# Side-chain substitutions in a minibinder against thioredoxin

The target is a thioredoxin from Eubacteriales: MIEEIKNSEEFENEIKSNAIVFADFYATWCMPCKMMSGIIDEIAKEHQEVKFIKIDVDQNTELAIKYNVMSIPTMIIFKNGNTSKTFIGVTDKSEIIAEF

The starting design is a 78-residue minibinder: NEEEENRAIEEVSRKYSFNYLKRTAKRLLRKLARKTSNRFRVRFLAKIYRKYSKKPSKRASYYLDLFIKILRKAIAAQ

Predicted structure:
Amino acid sequence: MIEEIKNSEEFENEIKSNAIVFADFYATWCMPCKMMSGIIDEIAKEHQEVKFIKIDVDQNTELAIKYNVMSIPTMIIFKNGNTSKTFIGVTDKSEIIAEF
Amino acid sequence: NEEEENRAIEEVSRKYSFNYLKRTAKRLLRKLARKTSNRFRVRFLAKIYRKYSKKPSKRASYYLDLFIKILRKAIAAQ
Repeated sequence: MIEEIKNSEEFENEIKSNAIVFADFYATWCMPCKMMSGIIDEIAKEHQEVKFIKIDVDQNTELAIKYNVMSIPTMIIFKNGNTSKTFIGVTDKSEIIAEF
Repeated sequence: NEEEENRAIEEVSRKYSFNYLKRTAKRLLRKLARKTSNRFRVRFLAKIYRKYSKKPSKRASYYLDLFIKILRKAIAAQ
């Protein structure tokens, strides 16, 4: 199950608490984001070593700005609290898994 | 931290008026909108602009300044 992040404090706690975090920046009105959500759900079932979170940019605008999110969907992998890789737009499952 | 953020907010307010930042952000957003066919990107960025352009405040100015940086990067990547 992919955890919905409600605010910046929750986001920072997740980044600090987990060795690998996959963050999906999305909006509810964005169809490419919905396509990506299906792919992310598949990956999450197969990779329980990764913490999957999702961030609604309408509810977390400051967080989107902080991480330089310039379009949606944007996915960011964090490793040990640090940004490791950023994907913009609908991205293949294999391409994402390679960066775990 | 909150202390560093507060200093940054004050620095932006000292350097730039809200109206300058609002006009600059709007101009850059319009420029980007003419260069991209991605309507979800344009809608996303327009919503950010609207959120911080409604009421003048030091915090709104700070986020408009950061947003301008995002817009410049997005335009340069075209």

The site combines target loop residues (Trp29, Cys30, Val57, Asp58 and Asn68 through Ile72) with helical ones (Pro32, Thr61, Glu62, Ala64 and Ile65). Much of it is nonpolar, but Asp58 and Glu62 contribute negative charge. The binder meets it with helices 3 and 4. All structures and binding effects described here come from computation, not experiment.

## Round 1: Glu11Arg, Phe40Leu and Lys73Arg

In the starting binder, Glu11 makes no steady target contact, Phe40 rests against the target's Trp29, Cys30 and Pro32, and Lys73 lies against its Met70. Together, these substitutions greatly improve predicted binding, and all are carried forward.

Leu40 keeps the phenylalanine's partners and also reaches Ile72, Arg73 hydrogen-bonds to Asn68, and Arg11 has no lasting contact. Binder Arg41 loses a hydrogen bond to the Met70 backbone, and binder Phe44 leaves Trp29. A better nonpolar fit at position 40 may contribute, but the credit cannot be divided.

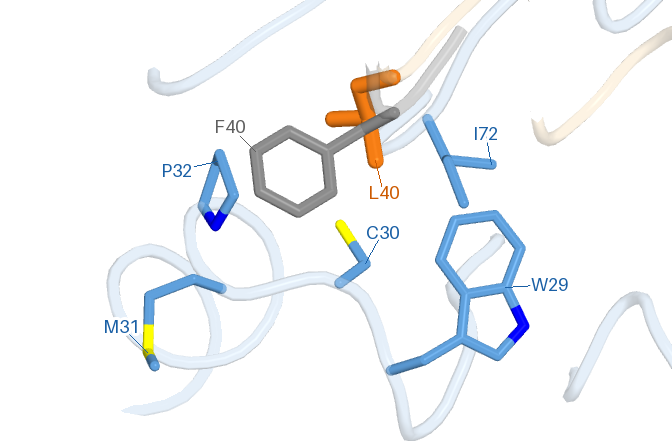
Phe40Leu beside target Trp29, Cys30, Pro32 and Ile72, with the old side chain gray, the new one orange and target residues blue. In every panel, a dashed line is a polar contact in that particular model; some don't hold up in repeat predictions, and the text doesn't count them.

## Round 2: Lys47Glu

Consider binder Lys47, which lies against target Trp29 and forms a salt bridge with Asp58. Changing it to glutamate severely hurts predicted binding. The new carboxylate sits close to Asp58, so an attraction has probably become a repulsion.

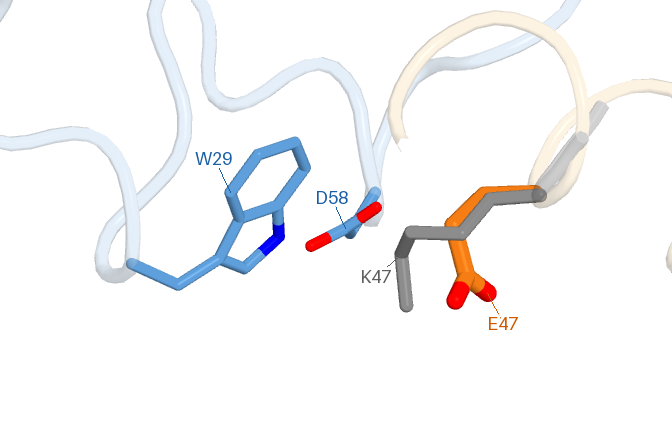
Lys47Glu with target Trp29 and Asp58.

## Round 3: Arg43Asn

Binder Arg43 also leans on target Trp29. The binder bearing Arg43Asn is predicted to fall far short of the best design so far. Asn43 makes no steady contact, and the salt bridge from binder Lys47 to Asp58 disappears. The long arginine may both cover the tryptophan and help position its neighbor one helical turn away.

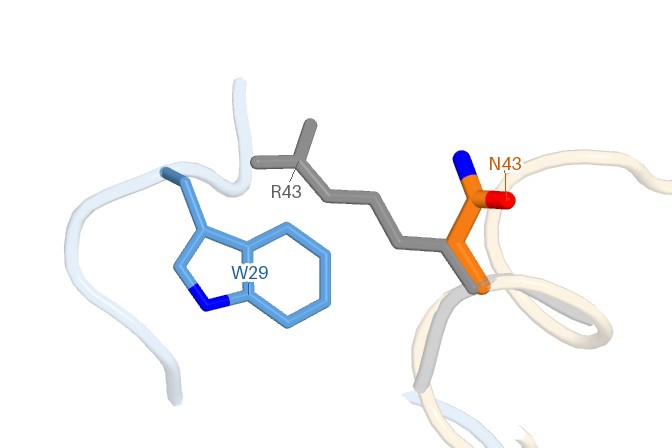
Arg43Asn with target Trp29.

## Round 4: Lys51Gly

Binder Lys51 packs against target Thr61 and hydrogen-bonds to it. For Lys51Gly, the prediction is a large impairment, and the binder cannot be placed with confidence. Glycine removes the side chain and may also destabilize helix 3.

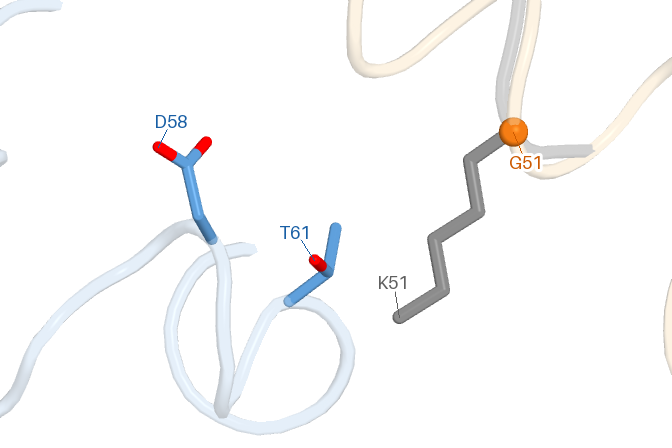
Lys51Gly laid onto the earlier design's pose, with target Asp58 and Thr61.

## Round 5: Leu40Glu, Lys51Glu and Tyr63Gln

Binder Leu40 covers the target's nonpolar patch around Pro32, Lys51 holds Thr61, and Tyr63 touches Glu62 and Ile65. Their joint replacement sharply reduces modelled binding.

The binder shifts: Glu40 retains only Trp29, Glu51 lies against Ile65, and Gln63 hydrogen-bonds to Asn68. Lost nonpolar packing and added negative charge near an acidic surface are both plausible causes.

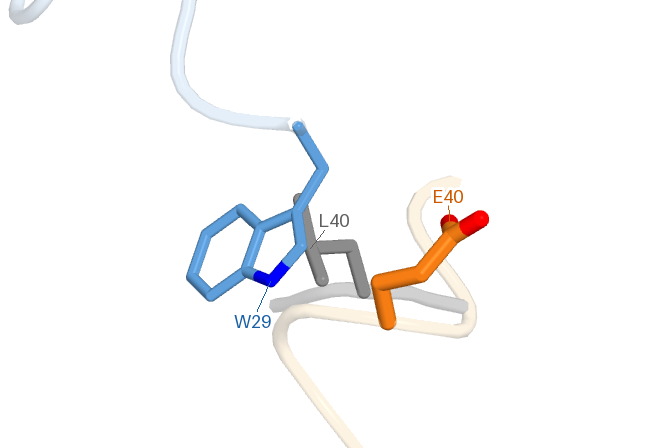
Leu40Glu with target Trp29, the old binder laid onto the new pose.

## Round 6: Arg41Lys, Arg59Gln and Ile70Phe

Next come binder Arg41, which touches target Ser71, Arg59, which now forms a salt bridge with Glu62, and Ile70, which packs against Ile65, Asn68 and Met70. Replacing them badly hurts predicted binding and leaves no reliable pose. Glutamine cannot supply the charge pair, and phenylalanine may crowd the surface, but neither effect is tested alone.

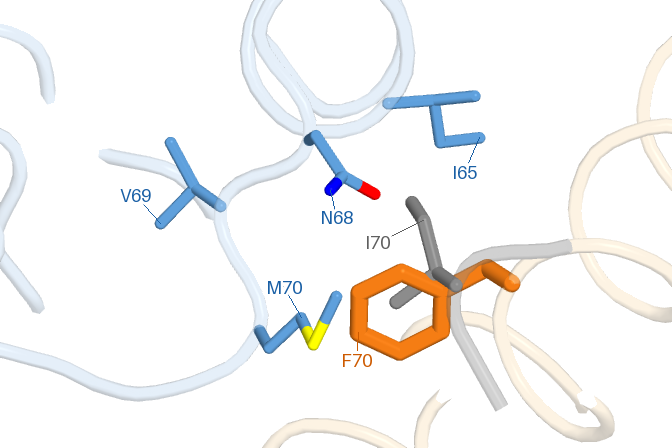
Ile70Phe with target Ile65, Asn68, Val69 and Met70.

## Round 7: Tyr52Asp

Binder Tyr52 rests on target Thr61 and Ile65. The Tyr52Asp binder is predicted to perform much worse than the best design so far, and its position on the target is uncertain. A likely cause is the negative charge introduced near target Glu62.

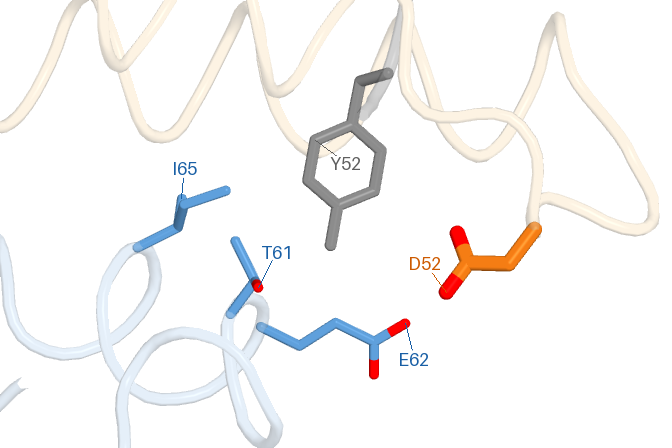
Tyr52Asp laid onto the earlier design's pose, with target Thr61, Glu62 and Ile65.

## Round 8: Lys51Arg

This substitution keeps the positive charge of binder Lys51, the partner of target Thr61. The computed result is a large impairment. Arg51 still packs against Thr61, but its hydrogen bond goes to the Asp58 backbone instead. The contacts do not explain so large a loss, though charge alone seems insufficient here.

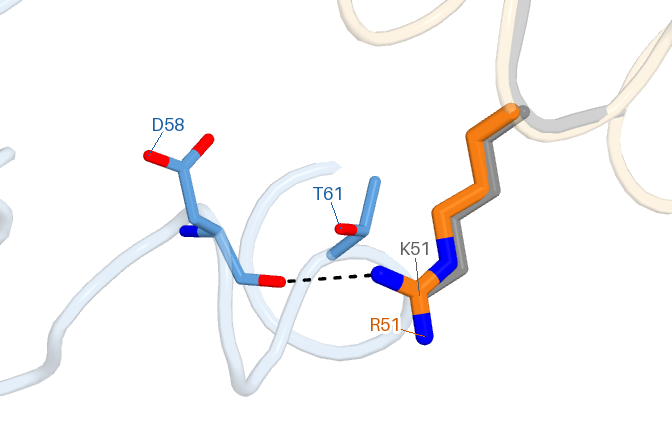
Lys51Arg with target Asp58 and Thr61.

## Round 9: Leu45Ile

Binder Leu45 lies against target Met70. Exchanging it for its isomer, isoleucine, greatly reduces predicted binding.

Ile45 still touches Met70, as binder Leu71 now does too. However, binder Leu40 loses target Ile72, and Phe44 loses Ser71 and Ile72. Branching closer to the backbone may change how helix 3 settles against this loop.

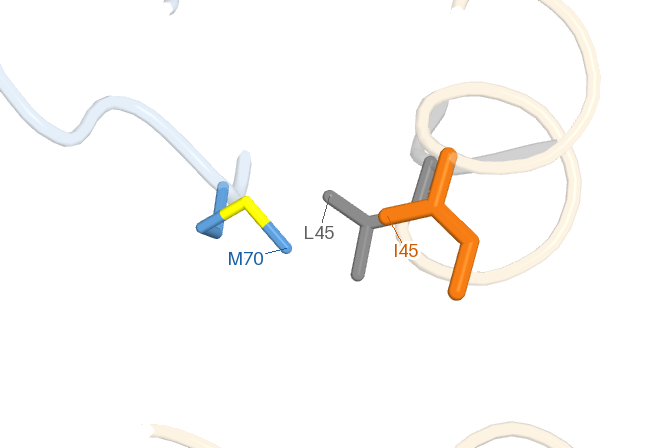
Leu45Ile with target Met70.

## Round 10: Phe44Tyr

Now take binder Phe44, whose ring sits among target Val57 and Val69 through Ile72. Changing it to tyrosine helps predicted binding, and the substitution is carried forward.

Tyr44 preserves the packing and adds a hydrogen bond to the Val69 backbone. Burying a hydroxyl is costly unless it finds a partner, so this bond probably explains the gain.

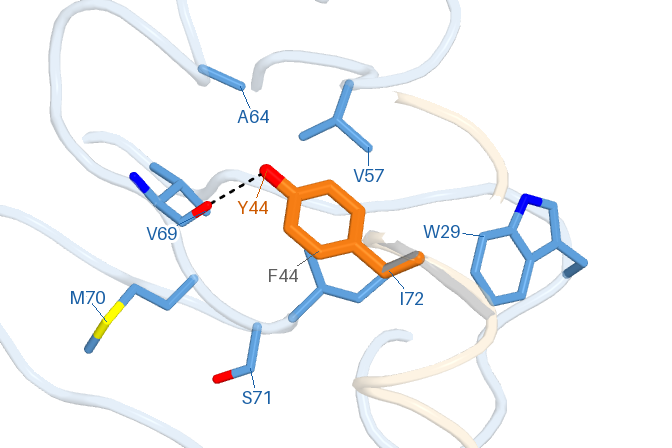
Phe44Tyr with target Val57 and Val69 through Ile72.

## Round 11: Tyr44Asn

Binder Tyr44 now provides both packing and a hydrogen bond along the target's Val69 loop. The binder bearing Tyr44Asn falls far behind the best design so far in predicted binding, with no dependable pose. Asparagine can form hydrogen bonds, but is probably too small and polar to fill the ring's place.

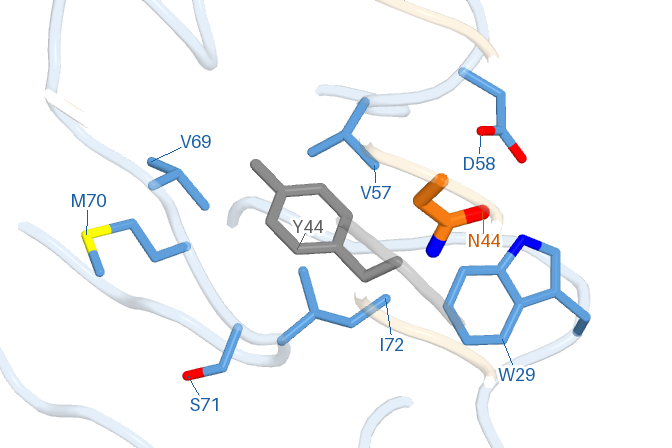
Tyr44Asn with target Val57 and Val69 through Ile72.

## Round 12: Leu45Phe, Ile48Val and Ala74Thr

Binder Leu45 contacts target Met70, Ala74 just grazes it, and Ile48 rests on Thr61 and Ile65. The forecast for this combination is a severe impairment, without a trustworthy pose. Extra bulk near Met70 or reduced coverage of Ile65 could be responsible.

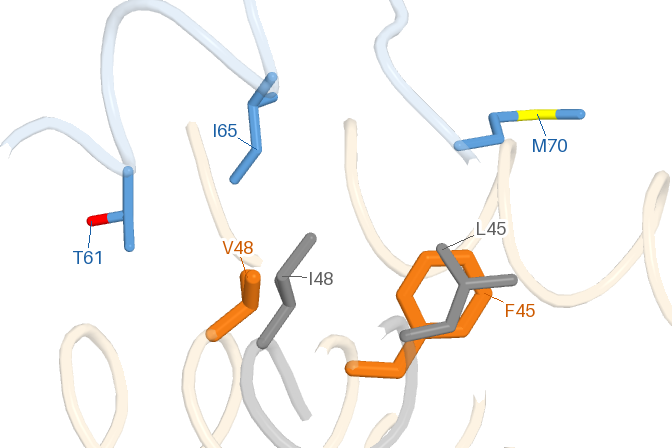
Ile48Val and Leu45Phe with target Thr61, Ile65 and Met70.

## Round 13: Arg41Tyr, Arg43Met and Tyr44Phe

Binder Arg41 touches target Ser71, Arg43 touches Trp29, and Tyr44 bonds to the Val69 backbone. These substitutions sharply lower predicted binding and leave the pose unresolved. Phenylalanine at position 44 supported a defined interface earlier, so replacing the arginines probably adds to the cost of losing the hydroxyl.

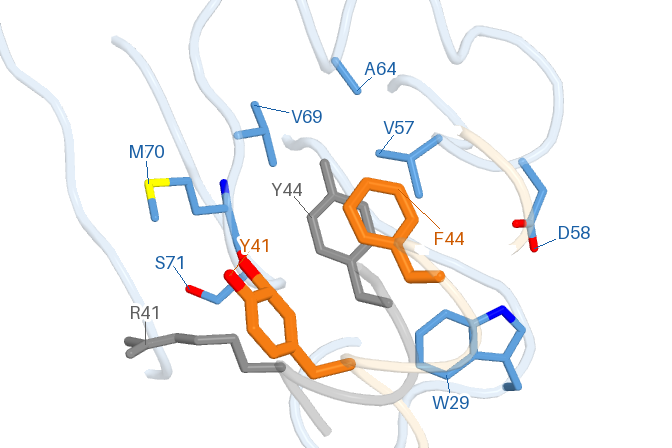
Tyr44Phe and Arg41Tyr with target Trp29, Val57, Val69, Met70 and Ser71.

## Round 14: Arg73Met

Turn to binder Arg73, which packs against target Asn68 and hydrogen-bonds to it. Methionine here leaves predicted binding about the same and is not carried forward.

Met73 keeps the packing without the hydrogen bond, and binder Ala74 gains contact with Met70. The bond may be worth little, or the added packing may offset its loss.

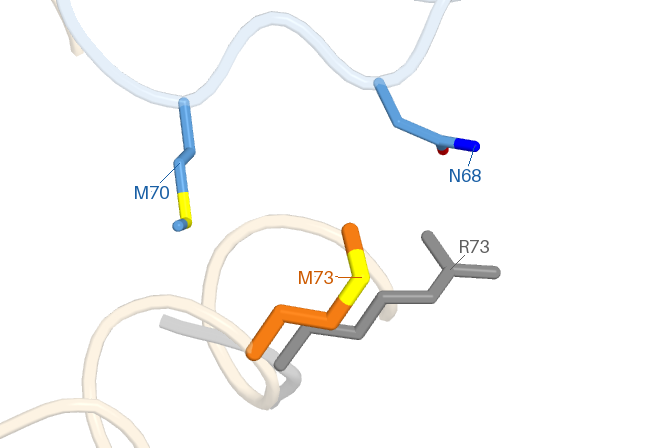
Arg73Met with target Asn68 and Met70.

## Round 15: Lys51Arg, Phe67Trp and Arg73Glu

Binder Lys51 and Arg73 hydrogen-bond to target Thr61 and Asn68, respectively, while Phe67 only brushes Ile65. The binder bearing all three substitutions is predicted to do far worse than the best design so far, and no convincing pose emerges. Lys51Arg was costly alone, so little can be inferred about the other two.

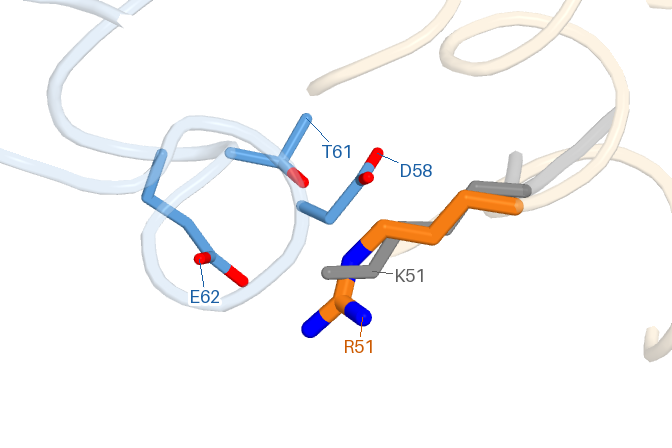
Lys51Arg with target Asp58, Thr61 and Glu62.

## Round 16: Leu40Gln, Arg43Tyr and Lys51His

Binder Leu40 spans target Trp29, Cys30, Pro32 and Ile72, Arg43 flanks Trp29, and Lys51 bonds to Thr61. The predicted effect of replacing them is a large impairment.

Gln40 keeps only Trp29, Tyr43 still meets that ring, and His51 touches Thr61 without a hydrogen bond. As in round 5, a polar residue at position 40 gives up nonpolar contacts, but the other substitutions may share the blame.

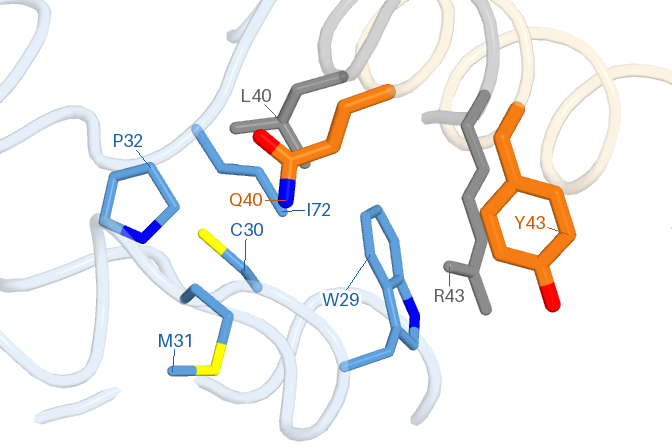
Leu40Gln and Arg43Tyr with target Trp29, Cys30, Pro32 and Ile72.

## Round 17: Tyr52Asn

Binder Tyr52 lies across target Thr61 and Ile65. Asparagine in its place does essentially nothing to predicted binding and is not carried forward.

Asn52 hydrogen-bonds to Thr61, while binder Lys51 switches its bond from Thr61 to the Asp58 backbone. Binder Arg59 gains packing against Glu62, and Phe67 against Ile65. Since asparagine resembles aspartate in size, round 7 probably reflects the added charge more than the missing ring.

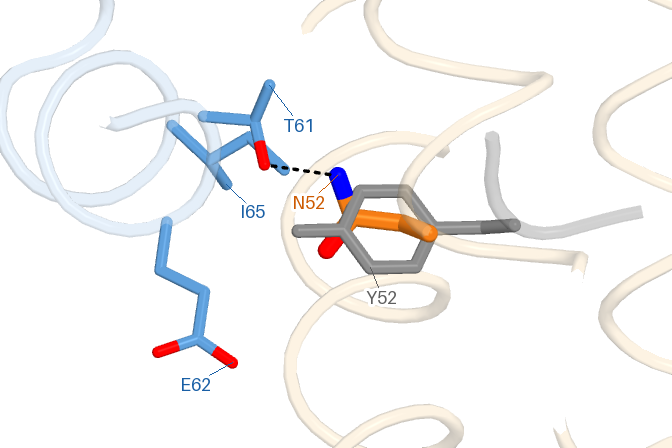
Tyr52Asn with target Thr61, Glu62 and Ile65.

## The final design

The best design overall comes from round 10 and carries Glu11Arg, Phe40Leu, Phe44Tyr and Lys73Arg. It is predicted to bind far better than the starting design, with a confidently modelled interface.

Its sequence is: NEEEENRAIERVSRKYSFNYLKRTAKRLLRKLARKTSNRLRVRYLAKIYRKYSKKPSKRASYYLDLFIKILRRAIAAQ

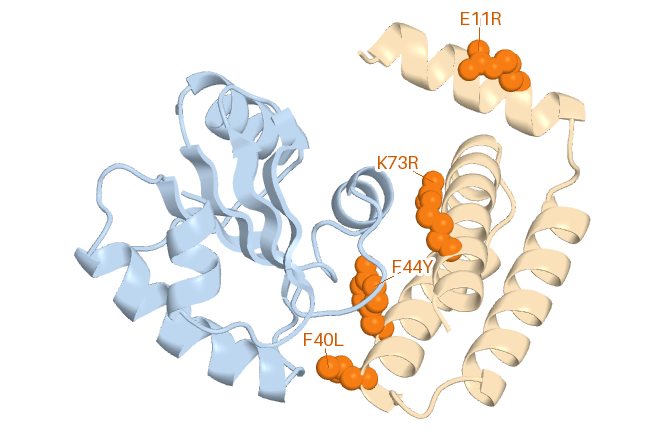
The final complex, with the target pale blue, the binder pale orange and side chains that differ from the start as orange spheres.

## What this target wants from a binder

The predictions favor an interface carried by binder helix 3. Position 44 needs an aromatic ring against target Val57 and the Val69 loop, preferably tyrosine, which also bonds to the backbone. Leucine suits position 45 beside Met70. It also appears to suit position 40 beside Pro32 and Ile72, although that evidence comes only from combined substitutions.

Around this core, the predictions favor binder Arg43 against target Trp29, Lys47 paired with Asp58, and Lys51 at Thr61. Binder Ile48, Tyr63, Leu66 and Ile70 cover target Ile65, but none is tested alone. There is more freedom at position 52, which accepts tyrosine or asparagine, and position 73, which accepts arginine or methionine.

The models argue against acidic side chains near target Asp58 and Glu62, and against asparagine at binder positions 43 and 44. Even conservative substitutions call for care, since Leu45Ile and Lys51Arg each carry a large predicted cost.